The target is a chalcone isomerase domain-containing protein from Gammaproteobacteria.

Target sequence: MKYLPIIMALTLGGMAPSPAWSQVSFKAVGEGVMSYMFWDLYRAKLATTDGDYQAGEHPVRLTLTYLRDIEASDIVKATFDQWRHLDKAQYVSEYGDTLQGLWPDITEGDSLAFETNEQGVGTFYYNGEKLQTIEQQAFSEAFLAIWLSPNTSEPKLRQKLIGASE

Starting nanobody, numbered sequentially along the chain: QVQLVETGGGLVQPGGSLKLSCAASGSTSTITAMGWYRQAPGKQRELVATMLFSSPLYSEDSVKGRFTISRDNAKNTVYLQMNSLKPEDTAVYYCNANNMFNPEYDYWGQGTQVTVSS

Predicted structure:
């Protein structure tokens, strides 16, 4: 004789875990898609503590959600090319070795985030996992300038990121 | 200034293979992307495949599974491995190199003929 098992009703609380990679409450400012020719490479999102952006402010978070597979060496090369575009080739010499091995290869759907503290010191995250803090405040300014400088190679993306476009 | 030289074209029978090479020289640090286009007689030039420094970005649907783009960045060279060739692949194949952030850097090779015929 087999008894039917008693079904225990488990109440599952619907509490989503907080993001492990942020202690600061960020509000979205804007977002846009980075494209090359006809191919979307990533969606970028900018966030600040109040949802507005003023040049040079901290804390900020820039999150890139990739829309295709990209090897880490392409991310490094793109960073160098963008610094050269901004007339900041000295950053390639200064930070180039720091970037080698910093980022993993990207699979479609992965995110890379760069988040600064109040002092402008930035930390990279991969899918919410901390990769590395770059102690030099000047690095954060140099890296964020790629998207946020008025001289960015992608002025339409910048407008979307800072909340200025329709 | 960048110069591009294609090699590896020729006459091949249907089902055969060719490997195209394109060597870049000059100011190659201005290049972020390289790729292959083709132009059949009487038709417009069409994109076949392109890749970033290390990441493939695109292959045309009719060549997927048959053509593979790759690069040797130490030699500043992009390749197109073409397998299972068909008569409709007959075209002049052109190498392109460009910068995805700066459209003023856009360079073309002279082309290499690929003929697929029995």

All structures and binding changes described here are computed predictions, and none is confirmed by measurement.

## Step 1: Positions 53 and 57

Two edits go into the nanobody's CDR2: phenylalanine 53 to leucine and leucine 57 to methionine. Phe53 lies against target Lys77 and Leu57 against target Tyr36, and their backbones hydrogen-bond to target Asp74 and Arg68, respectively. The pair ranks level with the starting design, which remains the template (the best design so far). Leu53 keeps the old contacts and adds target Ser73, while Met57 reaches target Trp39 but loses the bond to Arg68.

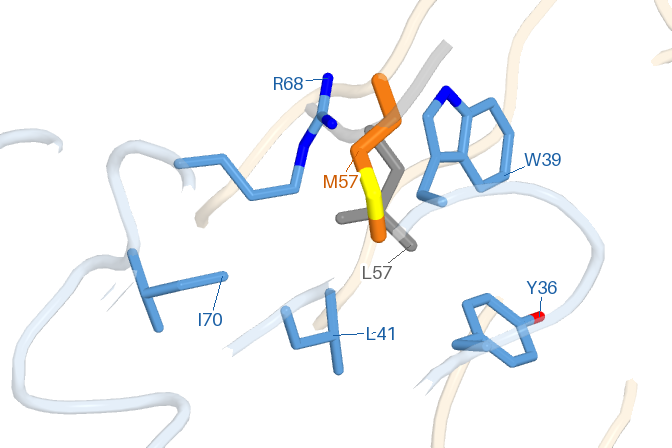
Leucine 57 to methionine near target Tyr36, Trp39 and Arg68, with the old side chain gray, the new one orange and target residues blue. These views use one predicted model apiece and draw its polar contacts as dashes; the text counts only contacts that most of the models share.

## Step 2: Position 53

The edit is phenylalanine 53 to leucine alone, at the contact with target Asp74 and Lys77. Predicted affinity holds steady, and the template stays. Leucine preserves both contacts, so the ring seems dispensable in this pose.

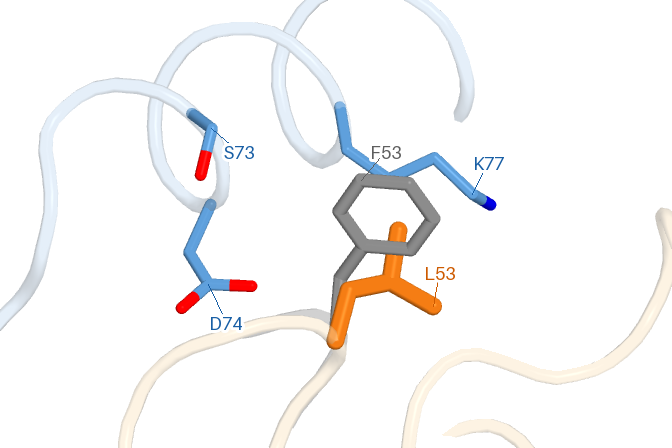
Phenylalanine 53 to leucine beside target Ser73, Asp74 and Lys77.

## Step 3: Positions 33 and 52

This step combines alanine 33 to phenylalanine in CDR1 with leucine 52 to lysine in CDR2. Ala33 touches target Tyr36, and Leu52 touches target Asp74. The variant ranks far worse and is dropped. It has no reliable pose, though crowding by the ring or burial of the charge could be responsible.

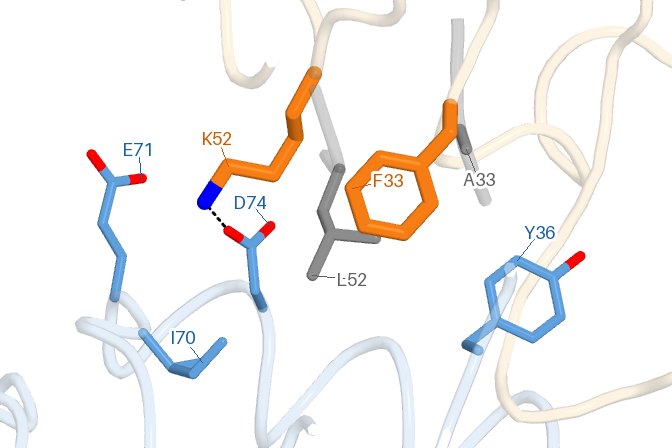
Alanine 33 to phenylalanine and leucine 52 to lysine, with target Tyr36 and Asp74.

## Step 4: Position 58

In CDR2, the edit is tyrosine 58 to arginine, replacing a ring that rests on target Trp39. Predicted affinity falls sharply, so the template keeps tyrosine. The complex cannot be modelled with confidence, but a flexible, charged chain may be a poor substitute for an aromatic ring here.

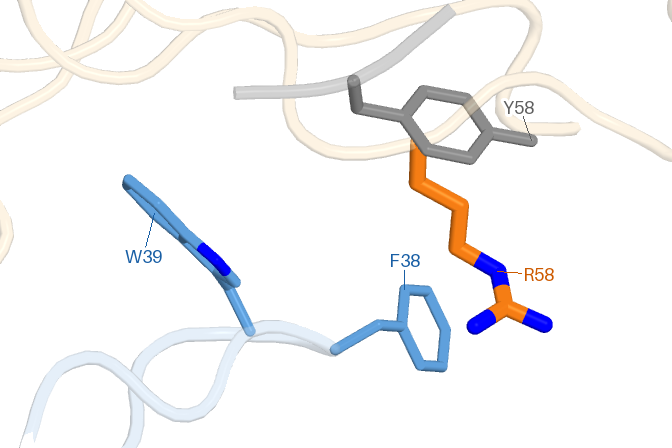
Tyrosine 58 to arginine near target Phe38 and Trp39.

## Step 5: Positions 32 and 52

The edits are threonine 32 to tyrosine in CDR1 and leucine 52 to arginine. Thr32 grazes target Lys77 and Asp81, while Leu52 meets target Asp74. The pair underperforms badly in silico and is discarded. No dependable pose emerges, and either larger side chain might be hard to accommodate.

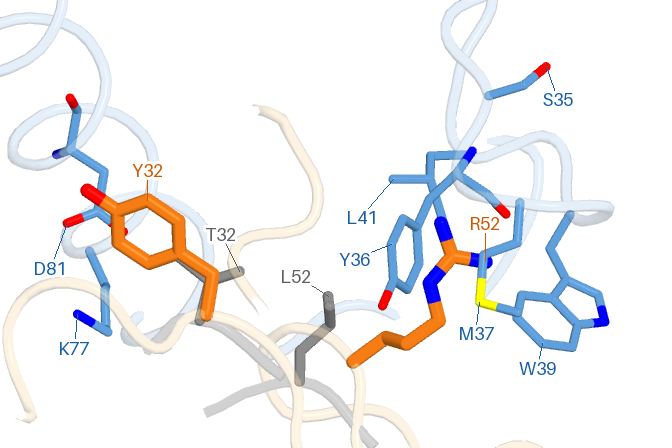
Threonine 32 to tyrosine and leucine 52 to arginine, laid onto the template's pose near target Tyr36, Trp39, Lys77 and Asp81.

## Step 6: Position 99

This step changes asparagine 99 to isoleucine, at a CDR3 position with no lasting target contact. The edit is expected to hurt and is not kept. Ile99 makes no stable contact either, but the pose shifts: the nanobody's Thr50 leaves target Trp39, and its CDR2 rearranges around target Asp74. A branched hydrophobic residue may suit this loop poorly.

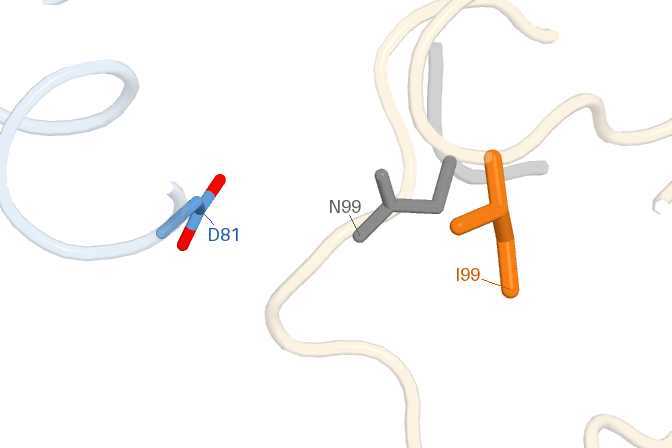
Asparagine 99 to isoleucine, with target Asp81.

## Step 7: Positions 53 and 57

Here the edits are phenylalanine 53 to methionine and leucine 57 to valine. Phe53 contacts target Asp74 and Lys77, and Leu57 contacts target Tyr36 and Arg68. Together they are expected to reduce affinity greatly, and neither is kept. The pose is uncertain. Valine may be too short for position 57, but the methionine could equally be the cause.

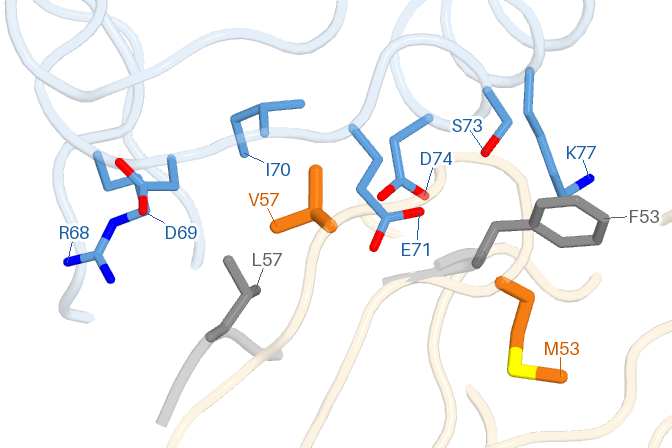
Phenylalanine 53 to methionine and leucine 57 to valine, laid onto the template's pose near target Arg68, Asp74 and Lys77.

## Step 8: Positions 52 and 55

Both edits are in CDR2: leucine 52 to threonine and serine 55 to aspartate. Leu52 touches target Asp74, while Ser55 sits against target Ile70 and hydrogen-bonds to Asp74 and the Glu71 backbone. Predicted affinity falls steeply, leaving the template unchanged. No trustworthy pose results. Aspartate may be repelled by this acidic patch, and threonine gives up hydrophobic bulk.

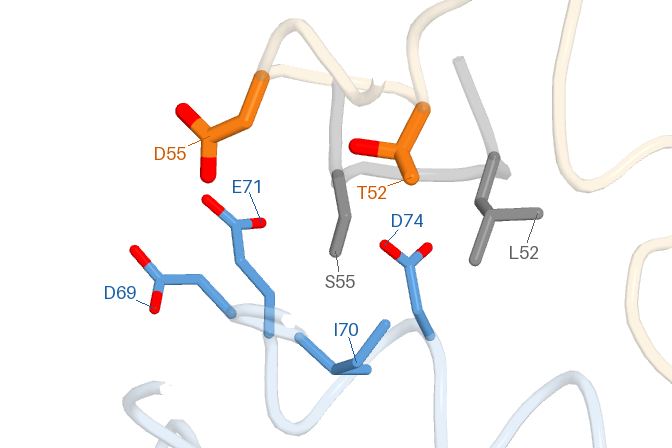
Leucine 52 to threonine and serine 55 to aspartate beside target Asp69, Ile70, Glu71 and Asp74.

## Step 9: Positions 100 and 101

CDR3 receives methionine 100 to serine and phenylalanine 101 to tyrosine. Met100 leans on target Tyr36, and Phe101 nestles among target Met34, Ala78 and Gln82. The variant ranks worse and is set aside. Ser100 still touches Tyr36, while Tyr101 meets target Asp81 and hydrogen-bonds to Gln82 but leaves Met34 and Ala78. Lost hydrophobic contact at either position may outweigh the new bond.

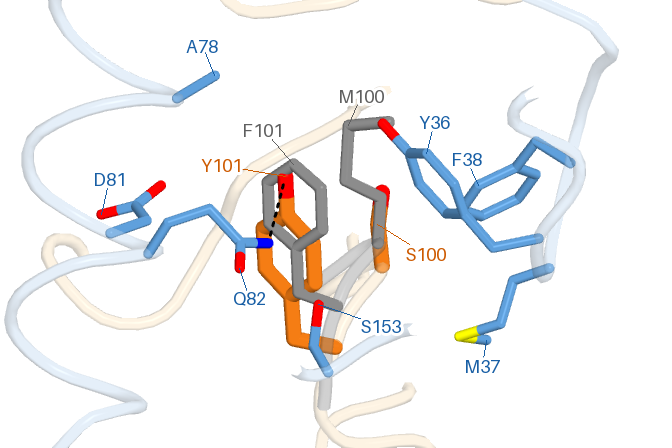
Methionine 100 to serine and phenylalanine 101 to tyrosine among target Tyr36, Ala78, Asp81 and Gln82.

## Step 10: Position 57

The edit is leucine 57 to phenylalanine, next to target Tyr36 and Arg68. It is expected to make little difference, so the template stands. The ring spreads across target Tyr36, Trp39, Leu41 and Arg68, but the backbone bond to Arg68 disappears. Gains and losses probably cancel.

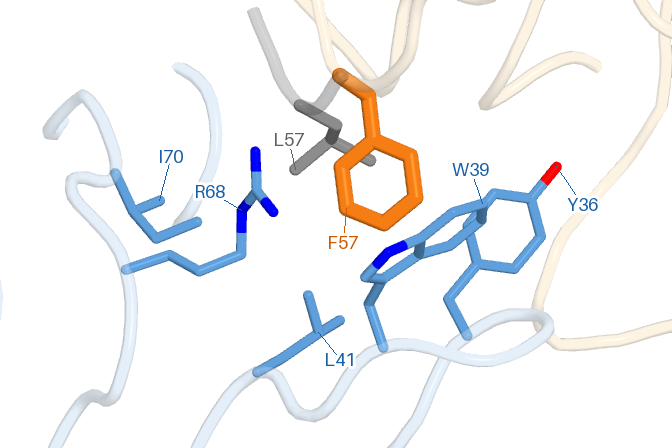
Leucine 57 to phenylalanine with target Tyr36, Trp39, Leu41 and Arg68.

## Step 11: Position 99

This step makes the edit asparagine 99 to aspartate, where the old residue has no regular target partner. Predicted affinity rises, and the variant becomes the template. Asp99 has no such partner either. The nanobody's Leu52 moves from target Asp74 to Leu41, and its Phe53 trades the backbone bond for close contact with target Asp74 and Ala78. The same movements accompany step 10, so contacts do not explain the gain.

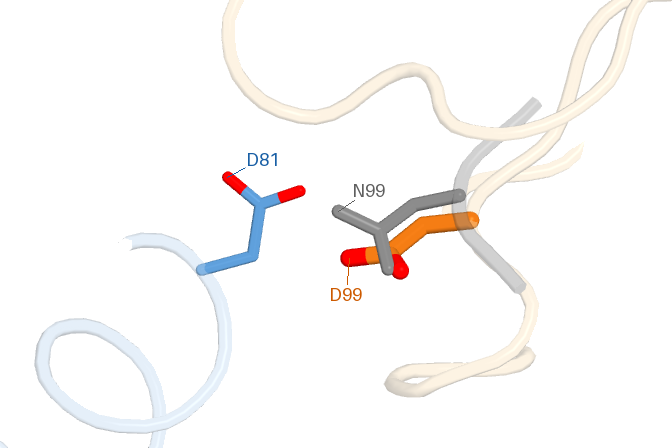
Asparagine 99 to aspartate, with target Asp81.

## Step 12: Position 55

The edit is serine 55 to leucine. In the current template, Ser55 only brushes target Asp69 and Asp74. The variant outperforms the template in silico and replaces it. Leu55 lightly touches a wider patch that includes target Leu41 and Ile70. The nanobody's Leu47 gains target Phe38, and its Thr50 regains target Trp39 as Tyr58 slips off it. Leucine may add hydrophobic cover without bringing charge to an acidic surface.

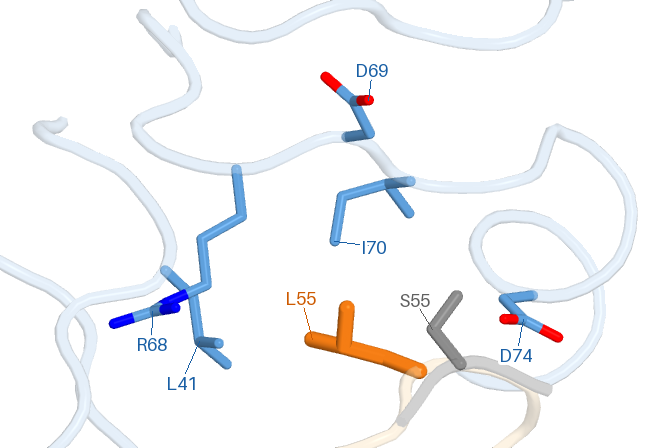
Serine 55 to leucine near target Leu41, Arg68, Asp69, Ile70 and Asp74.

## Step 13: Position 58

Next comes tyrosine 58 to phenylalanine, at a residue now only skimming target Trp39. The ranking hardly moves, and the template retains tyrosine. Phe58 hydrogen-bonds to Trp39 through its backbone. Taken with step 4, this suggests the ring matters more than its hydroxyl.

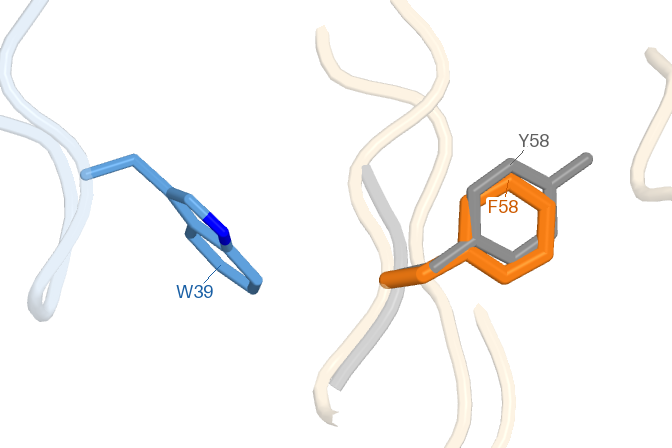
Tyrosine 58 to phenylalanine beside target Trp39.

## Step 14: Position 53

The edit phenylalanine 53 to leucine returns, with Phe53 now lying across target Asp74, Lys77 and Ala78. This time it ranks far worse and is rejected. Leu53 keeps Asp74 and Lys77 but loses Ala78. Unlike in step 2, the template appears to depend on the ring's reach along this helix.

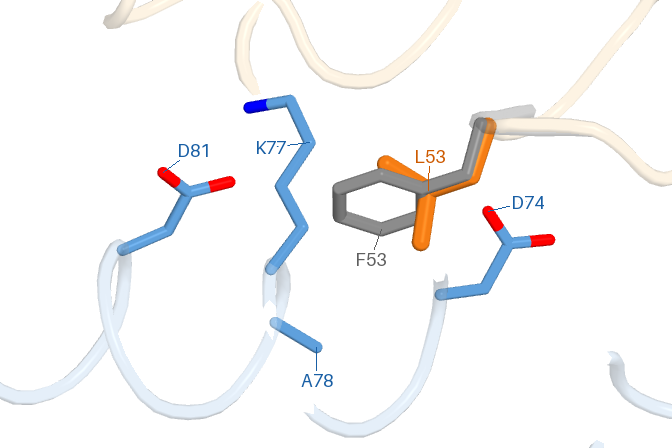
Phenylalanine 53 to leucine against target Asp74, Lys77 and Ala78.

## Step 15: Positions 29 and 32

CDR1 takes serine 29 to phenylalanine and threonine 32 to asparagine. Both old residues make only glancing contact with target Asp81. The pair is expected to enhance affinity and joins the template. Phe29 remains peripheral, while Asn32 hydrogen-bonds to Asp81. An amide donating to a carboxylate is a plausible reason, although neither edit is tried alone.

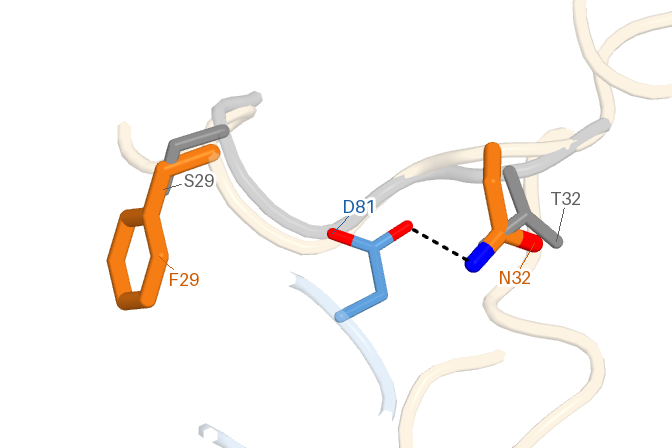
Serine 29 to phenylalanine and threonine 32 to asparagine near target Asp81.

## Step 16: Position 98

In CDR3, asparagine 98 to glycine removes a side chain at a position that hydrogen-bonds to target Tyr36. Predicted affinity is essentially unchanged, and the template keeps asparagine. Gly98 has no persistent contact, and the nanobody's Ala33 and Leu47 lose target Tyr36 and Phe38, respectively. Why these losses cost so little is unclear.

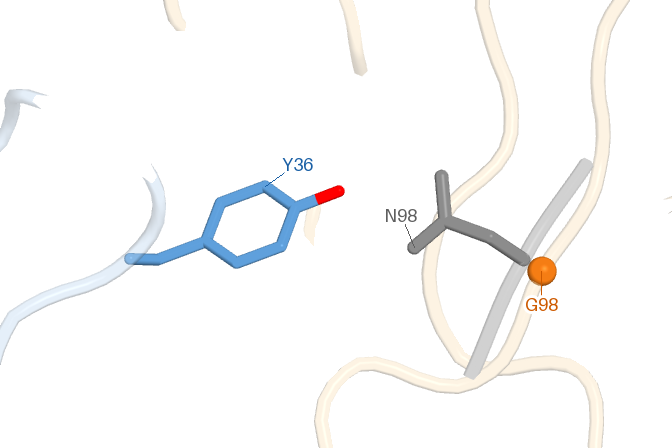
Asparagine 98 to glycine beside target Tyr36.

## What the predictions favor

The best design is the template from step 15, which ranks far better than the start and has a confidently modelled interface. It carries serine 29 to phenylalanine, threonine 32 to asparagine, serine 55 to leucine and asparagine 99 to aspartate.

Final sequence: QVQLVETGGGLVQPGGSLKLSCAASGSTFTINAMGWYRQAPGKQRELVATMLFSLPLYSEDSVKGRFTISRDNAKNTVYLQMNSLKPEDTAVYYCNANDMFNPEYDYWGQGTQVTVSS

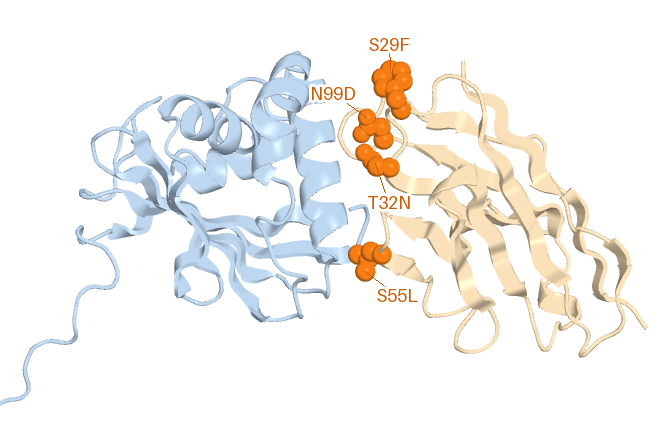
The final complex, with the target pale blue, the nanobody pale orange and side chains that differ from the start as orange spheres.

The predictions favor mostly hydrophobic cover for the target's Tyr36 to Leu41 stretch, supplied by the nanobody's Ala33, Leu47, Thr50, Leu52, Leu57 and Met100. Along the target helix from Asp74 to His85, they favor the nanobody's phenylalanines at 53 and 101, both reaching target Ala78. Neutral polar side chains complete the interface: the binder's Ser54 bonds to target Glu71 and Asp74, its Asn32 to target Asp81, and its Asn102 to target His85. The nanobody also does best with leucine at 55, a ring at 58 and aspartate at 99.

The edits to avoid are arginine at 58, isoleucine at 99 and, once the ring reaches target Ala78, leucine at 53. Polar or charged residues at 52, aspartate at 55, bulky rings at 32 or 33, methionine at 53, valine at 57, serine at 100 and tyrosine at 101 also look risky, though each appears only in a paired edit.